# Side chain by side chain: a nanobody for a DUF503 protein

The target is a bacterial DUF503 domain-containing protein.

Target sequence: MIIGVRTFDLYIPGCRSLKEKRFVVKSLRDKIRSRFNVSVAEVDHHDLWQRVKIAVVVVNTSADYTNGLLDKVLQIVESERRVNIIEIQTELL

Starting nanobody (numbered sequentially along the chain): QVQLVESGGGLVQPGGSLRLSCAASGFTISDYSMGWYRQAPGKQRELVARFTSDGDINYADSVKGRFTISGDNAKNTVYLQMNSLKPEDTAVYYCNAVPLPVRRGQRSNMYWGQGTQVTVSS

Every structure and binding outcome here is a computational prediction, not a measurement.

## 1. R50K and R104D

For this binder, R50K with R104D is predicted to hinder binding severely. In the starting design, Arg50 in CDR2 forms a salt bridge with the target's Glu78 and rests against Leu74. Arg104 in CDR3 hydrogen-bonds to the target's Met1 backbone and lies along Leu93.

The variant has no reliable docked position. Lysine's shorter reach or aspartate's reversed charge could be responsible. The starting sequence remains the working design.

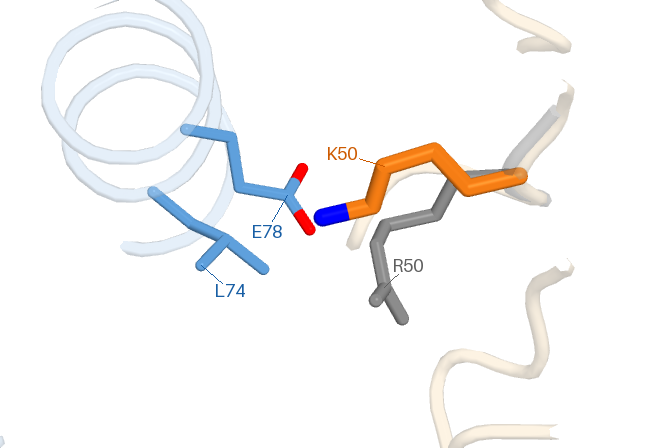
R50K laid onto the earlier pose near target Leu74 and Glu78, with the old side chain gray, the new one orange and target residues blue. Only one of the repeated predictions is pictured each time, with dashes for its possible hydrogen bonds; the description keeps to bonds found in a majority of the models.

## 2. R50G and S108G

The model says R50G with S108G greatly weakens the interface, and it cannot place the binder with confidence. Gly50 has no side chain to reach the target's Glu78. Ser108 in CDR3 pairs backbone to backbone with the target's Thr90, and glycine may make that stretch too floppy. Neither swap is kept.

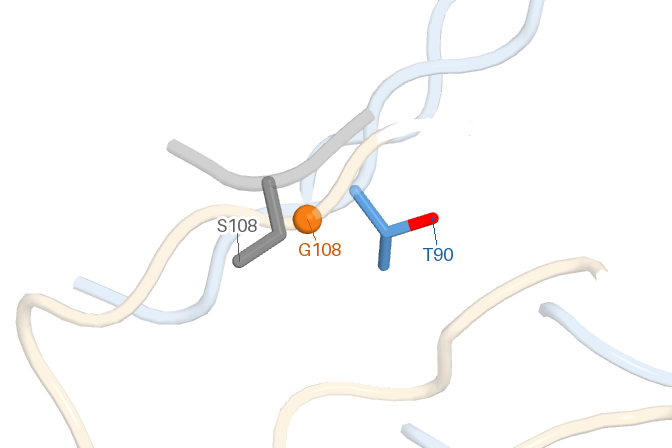
S108G beside target Thr90.

## 3. R104S and R107H

What R104S and R107H do, basically, is reduce predicted binding. Arg107 in CDR3 lies against the target's Gln89 and makes a salt bridge with Glu91, while Arg104 reaches Met1 and Leu93. Neither shorter replacement holds a lasting contact, which probably explains the loss. Both arginines stay for now.

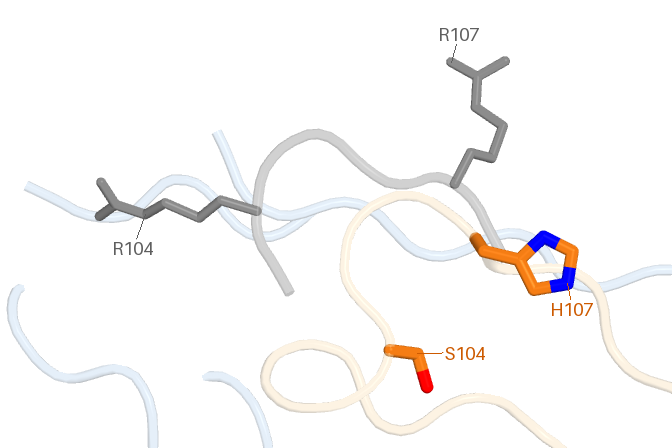
R107H and R104S, with the old binder laid onto the new pose and no target residue near enough to draw.

## 4. S53K and D54R

My guess from the prediction is that S53K with D54R leaves binding about unchanged. In CDR2, Ser53 hydrogen-bonds to the target's Asp71, which Lys53 only brushes. Meanwhile, Arg54 reaches the target's Asp64 backbone, where Asp54 merely grazed Lys72.

The binder's Ser33 also picks up a hydrogen bond to Asp71, and its Leu100 settles against target Asn67. Gains and losses seem to cancel, and the working design stands.

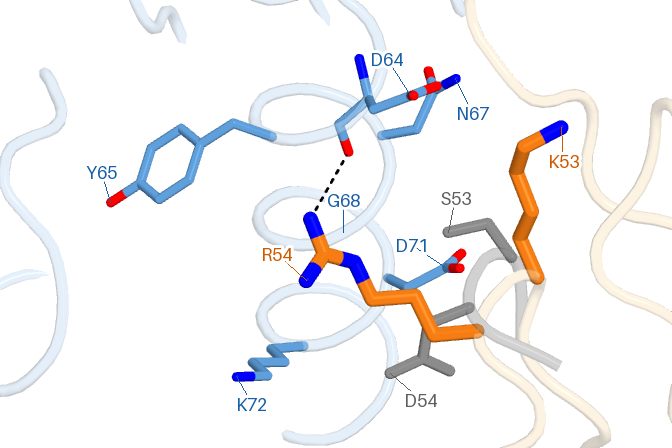
S53K and D54R near target Asp64, Asn67, Asp71 and Lys72.

## 5. S33D and R104G

For the binder carrying S33D and R104G, predicted association is strongly disfavored relative to the working design, with no dependable pose. Ser33 in CDR1 sits at the edge of the target's Asp71, so an aspartate there may be repelled. Gly104 also gives up the side chain that reached target Met1 and Leu93. Both swaps are dropped.

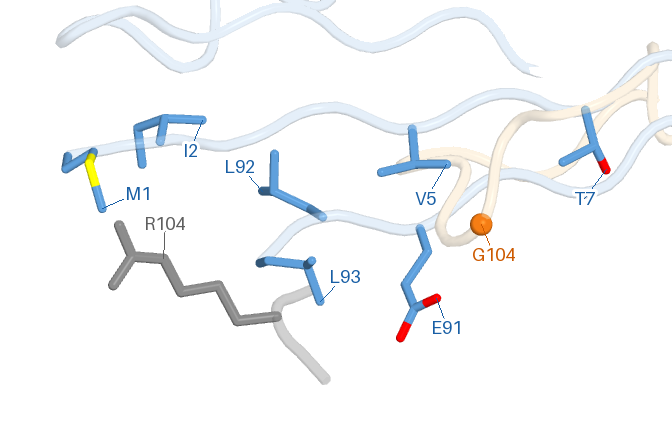
R104G laid onto the earlier pose near target Met1, Ile2, Leu92 and Leu93.

## 6. L100I and R107V

For this binder, L100I with R107V is predicted to help binding. In CDR3, Leu100 only skims the target, whereas Ile100 fits against its Asn67. Val107 loses arginine's salt bridge but still nestles against target Gln89 and Glu91. The binder's Pro101 backbone gains a hydrogen bond to Asn67, and its Asn58 meets target Gln75.

The salt bridge looks dispensable. Beta-branched side chains favor an extended backbone, so valine may suit a segment running along a target strand. Both swaps enter the working design.

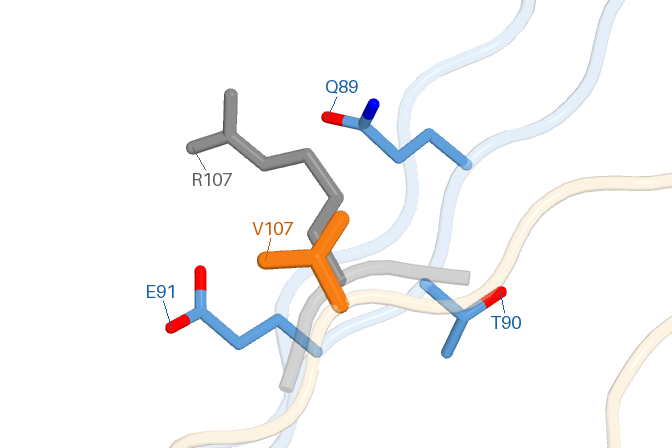
R107V beside target Gln89, Thr90 and Glu91.

## 7. T52R and P101Y

The model says T52R with P101Y strengthens the interface. In CDR2, Thr52 touches the target's Asp71, while Arg52 stretches to Gln75, bringing positive charge to an acidic helix. In CDR3, Tyr101 spreads over target Ala63, Asp64 and Asn67 and hydrogen-bonds to Asp64.

The binder's Val102 takes over Pro101's old jobs: a backbone hydrogen bond to Asn67 and contact with target Thr90 and Leu92. The added coverage seems to outweigh some lost packing elsewhere, including binder Arg50 against target Leu74. Both swaps carry forward.

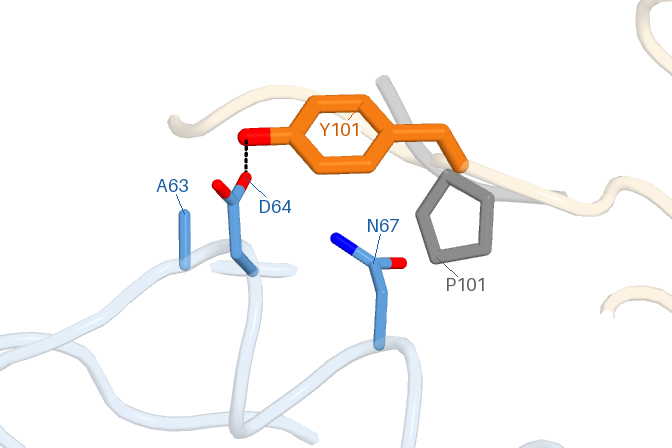
P101Y near target Ala63, Asp64 and Asn67, with the old binder laid onto the new pose.

## 8. Y101W and Q106N

What Y101W and Q106N do is lower predicted binding. Trp101 keeps the target's Asn67 but loses tyrosine's contacts with Ala63 and Asp64, perhaps because the larger ring fits poorly. Nearby in CDR3, Gln106 has a backbone hydrogen bond with target Leu92 that Asn106 fails to hold. The working design is unchanged.

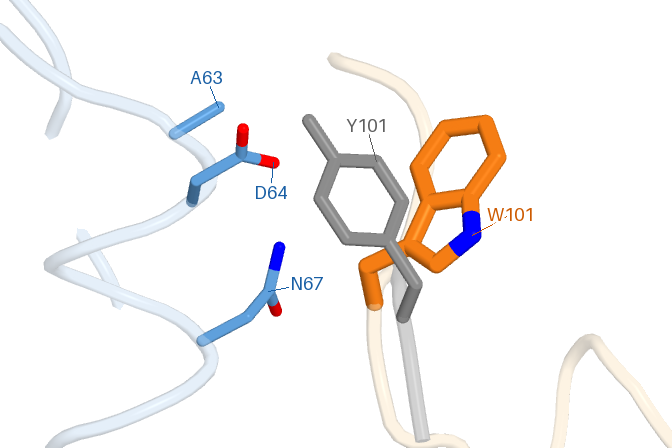
Y101W beside target Ala63, Asp64 and Asn67.

## 9. R104P and N109Y

My guess, going by the model, is that R104P with N109Y strengthens binding. By now Arg104 touches the target's Ile2 and Leu93, hydrogen-bonding to the latter's backbone. Pro104 instead tucks against Ile2 and Ala63. Further along CDR3, Tyr109 replaces asparagine's hydrogen bond to target Gln89 with packing against it.

Hydrogen bonds from binder Pro99 to target Arg6 and from Tyr101 to Asp64 also disappear. A stiffer loop and better nonpolar fit may more than compensate. Both swaps are kept.

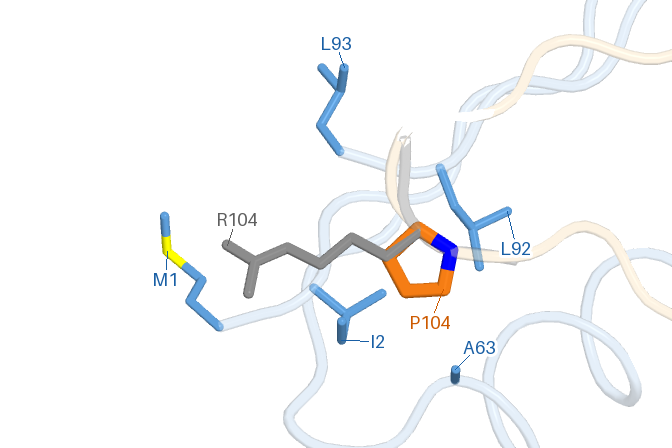
R104P among target Met1, Ile2, Ala63, Leu92 and Leu93.

## 10. G105S and M110F

With G105S and M110F, predicted association is strongly disfavored against the working design. Ser105 preserves glycine's backbone bond with the target's Leu92. At the base of CDR3, Phe110 retains methionine's contacts with target Ile85 and Ile88 but loses Glu87.

The binder's Arg52, which in the working design now forms salt bridges with target Asp71 and Glu78, loses its Glu78 bridge, its Gln75 contact and its hydrogen bond to the Asp71 backbone. A rigid ring replacing flexible methionine may shift the binder, though serine could contribute. Neither swap stays.

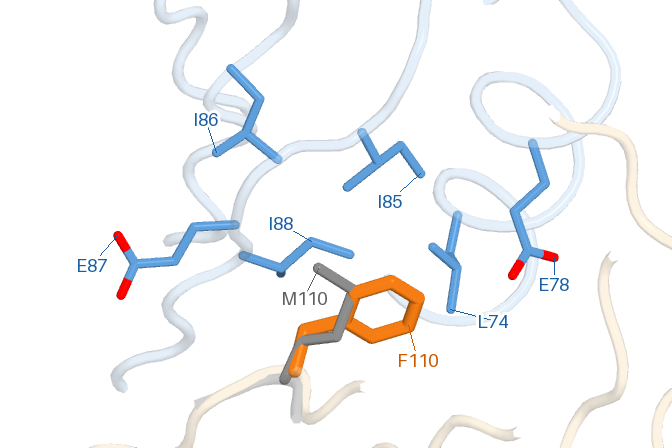
M110F near target Leu74, Glu78, Ile85, Glu87 and Ile88.

## 11. R52P and G105E

For this binder, R52P with G105E is expected to hinder binding badly. Pro52 only grazes the target's Gln75 and cannot replace arginine's salt bridges to Asp71 and Glu78. The binder's Asn58 loses its hydrogen bond to Gln75 too.

Glu105 keeps the backbone bond with target Leu92, and binder Val98 and Pro99 gain contacts, but these apparently cannot offset the damage along the helix. Both swaps are discarded.

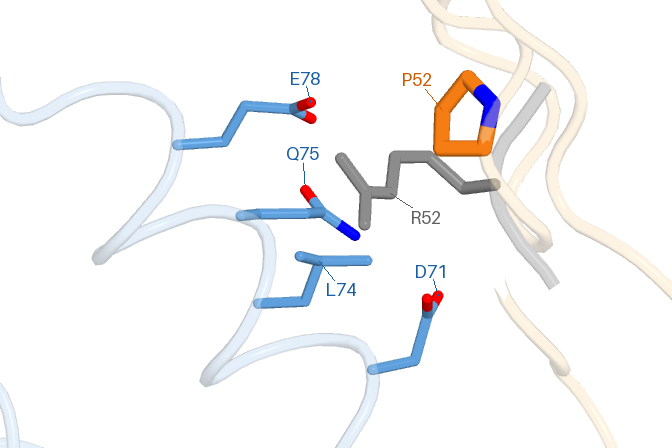
R52P facing target Asp71, Leu74, Gln75 and Glu78.

## 12. S33A and G105A

The model says S33A with G105A weakens the interface. Ala33 loses serine's faint contact with the target's Asp71, and Ala105 still bonds to the target's Leu92 backbone. The contacts explain little here, though the loop may need a backbone shape that comes easily only to glycine. The working design stands.

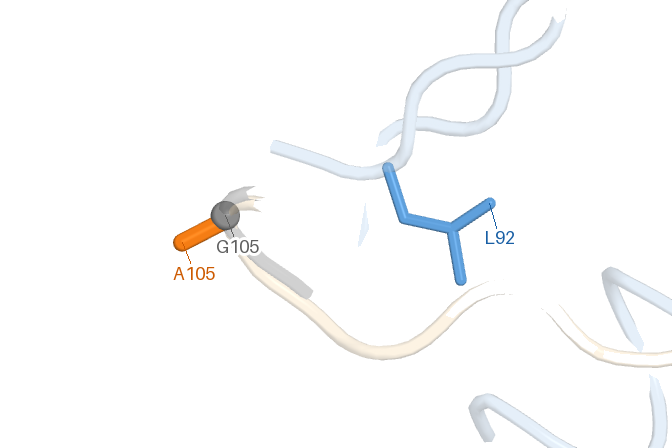
G105A beside target Leu92.

## 13. R103Y and Q106N

Basically, R103Y and Q106N reduce predicted binding. Locally, little changes: CDR3 position 103 still just skims the target's Leu92, and this time Asn106 keeps the backbone bond to it.

Although the binder's Tyr101 regains its hydrogen bond to target Asp64, Arg52 loses its salt bridges to Asp71 and Glu78. That distant loss may be the cost, but its cause is unclear. Neither swap is adopted.

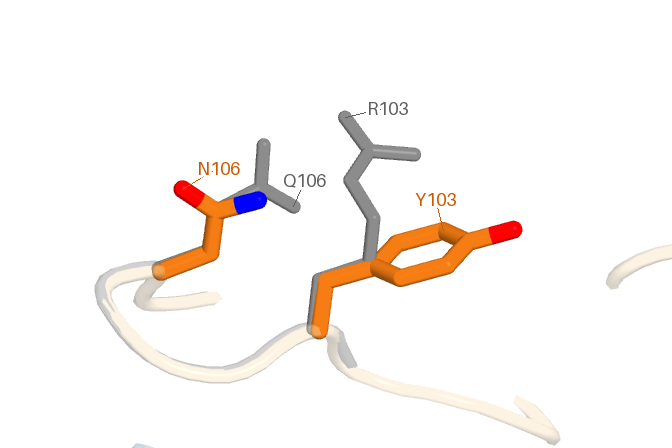
Q106N and R103Y, with no target residue near enough to draw.

## 14. R52E and Y109I

My model-based guess is that R52E with Y109I sharply weakens binding. Glu52 hydrogen-bonds to the target's Gln75, but it forfeits arginine's salt bridges and puts negative charge beside Glu78. Ile109, like tyrosine, leans on target Gln89.

The binder's Ser53, Asn58 and Gln106 also lose hydrogen bonds. Charge reversal is the likeliest explanation, although it is not tested alone. Both swaps are dropped.

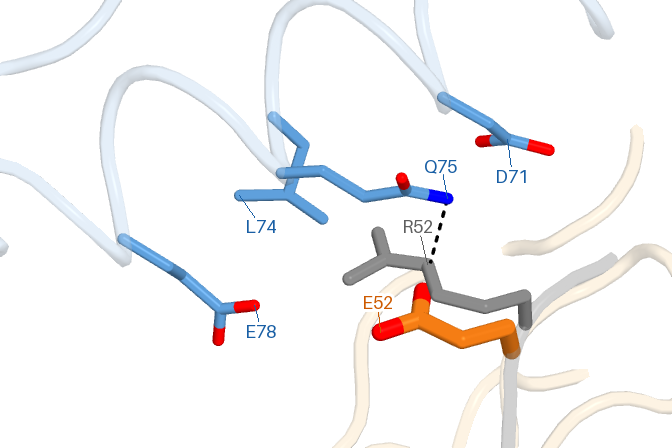
R52E facing target Asp71, Leu74, Gln75 and Glu78.

## 15. G105L and Y109H

For the binder carrying G105L and Y109H, computed association is heavily disfavored relative to the working design. Leu105 keeps the backbone bond with the target's Leu92 and adds contact with Leu93, while His109 still meets Gln89. The binder's Ser53 loses its backbone bond to target Asp71, and Tyr101 regains its bond to Asp64.

Such modest changes do not explain so large a drop. Loop strain without glycine, or the smaller ring at 109, might. Neither swap is kept.

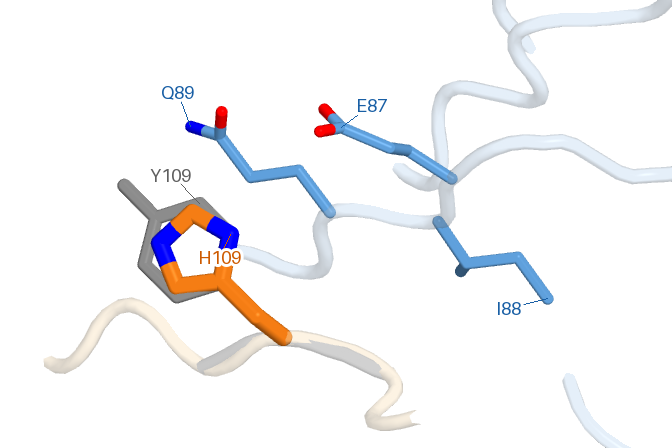
Y109H near target Glu87, Ile88 and Gln89.

## 16. Y101W and S108D

For this binder, Y101W with S108D is predicted to hinder binding greatly. Trp101 rests on the target's Asp64 but gives up Ala63 and Asn67, again covering less than tyrosine. Asp108 keeps the backbone bond with target Thr90, yet adds negative charge near an acidic surface.

The binder's Tyr37 and Arg52 also lose packing and a salt bridge, respectively, with target Glu78, suggesting a wider shift. The working design is retained.

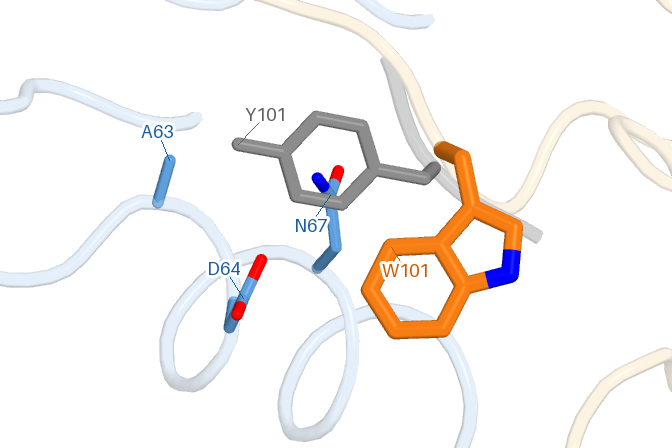
Y101W beside target Ala63, Asp64 and Asn67.

## What this target wants

The best design is variant 9, which carries T52R, L100I, P101Y, R104P, R107V and N109Y. Its modelled interface is confident, and its predicted binding is far better than the starting design's.

Final sequence: QVQLVESGGGLVQPGGSLRLSCAASGFTISDYSMGWYRQAPGKQRELVARFRSDGDINYADSVKGRFTISGDNAKNTVYLQMNSLKPEDTAVYYCNAVPIYVRPGQVSYMYWGQGTQVTVSS

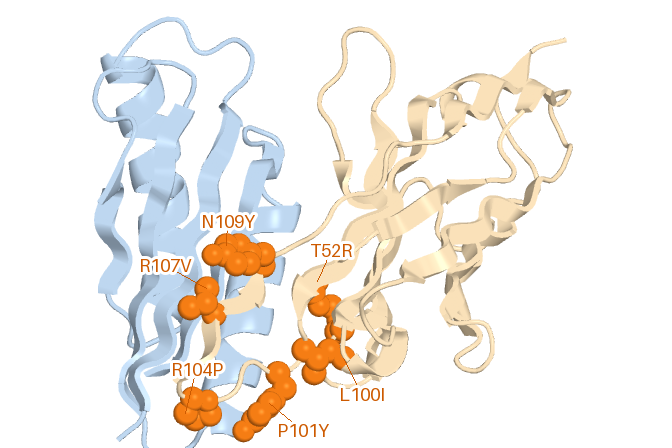
The final complex, with the target pale blue, the binder pale orange and side chains changed from the start as orange spheres.

Along the target's helix, the predictions favor positive and hydrogen-bonding side chains. Binder Arg50 and Arg52 pair with the acidic patch of Asp71 and Glu78, supported by Ser53, Asn58 and the framework's Tyr37 and Leu47. Tyr101 covers target Ala63, Asp64 and Asn67.

Along the target's strand from Ile88 to Leu92, they favor backbone pairing through binder Gly105, Gln106, Ser108 and Met110. Around those bonds, uncharged side chains supply the packing: compact Val102, Pro104 and Val107, aromatic Tyr109 and flexible Met110.

The predictions argue against losing Arg50 or Arg52, adding acidic residues at the interface, enlarging Tyr101 or Met110, and putting any side chain on Gly105. Because every swap comes paired with another, these preferences for single positions remain inferences.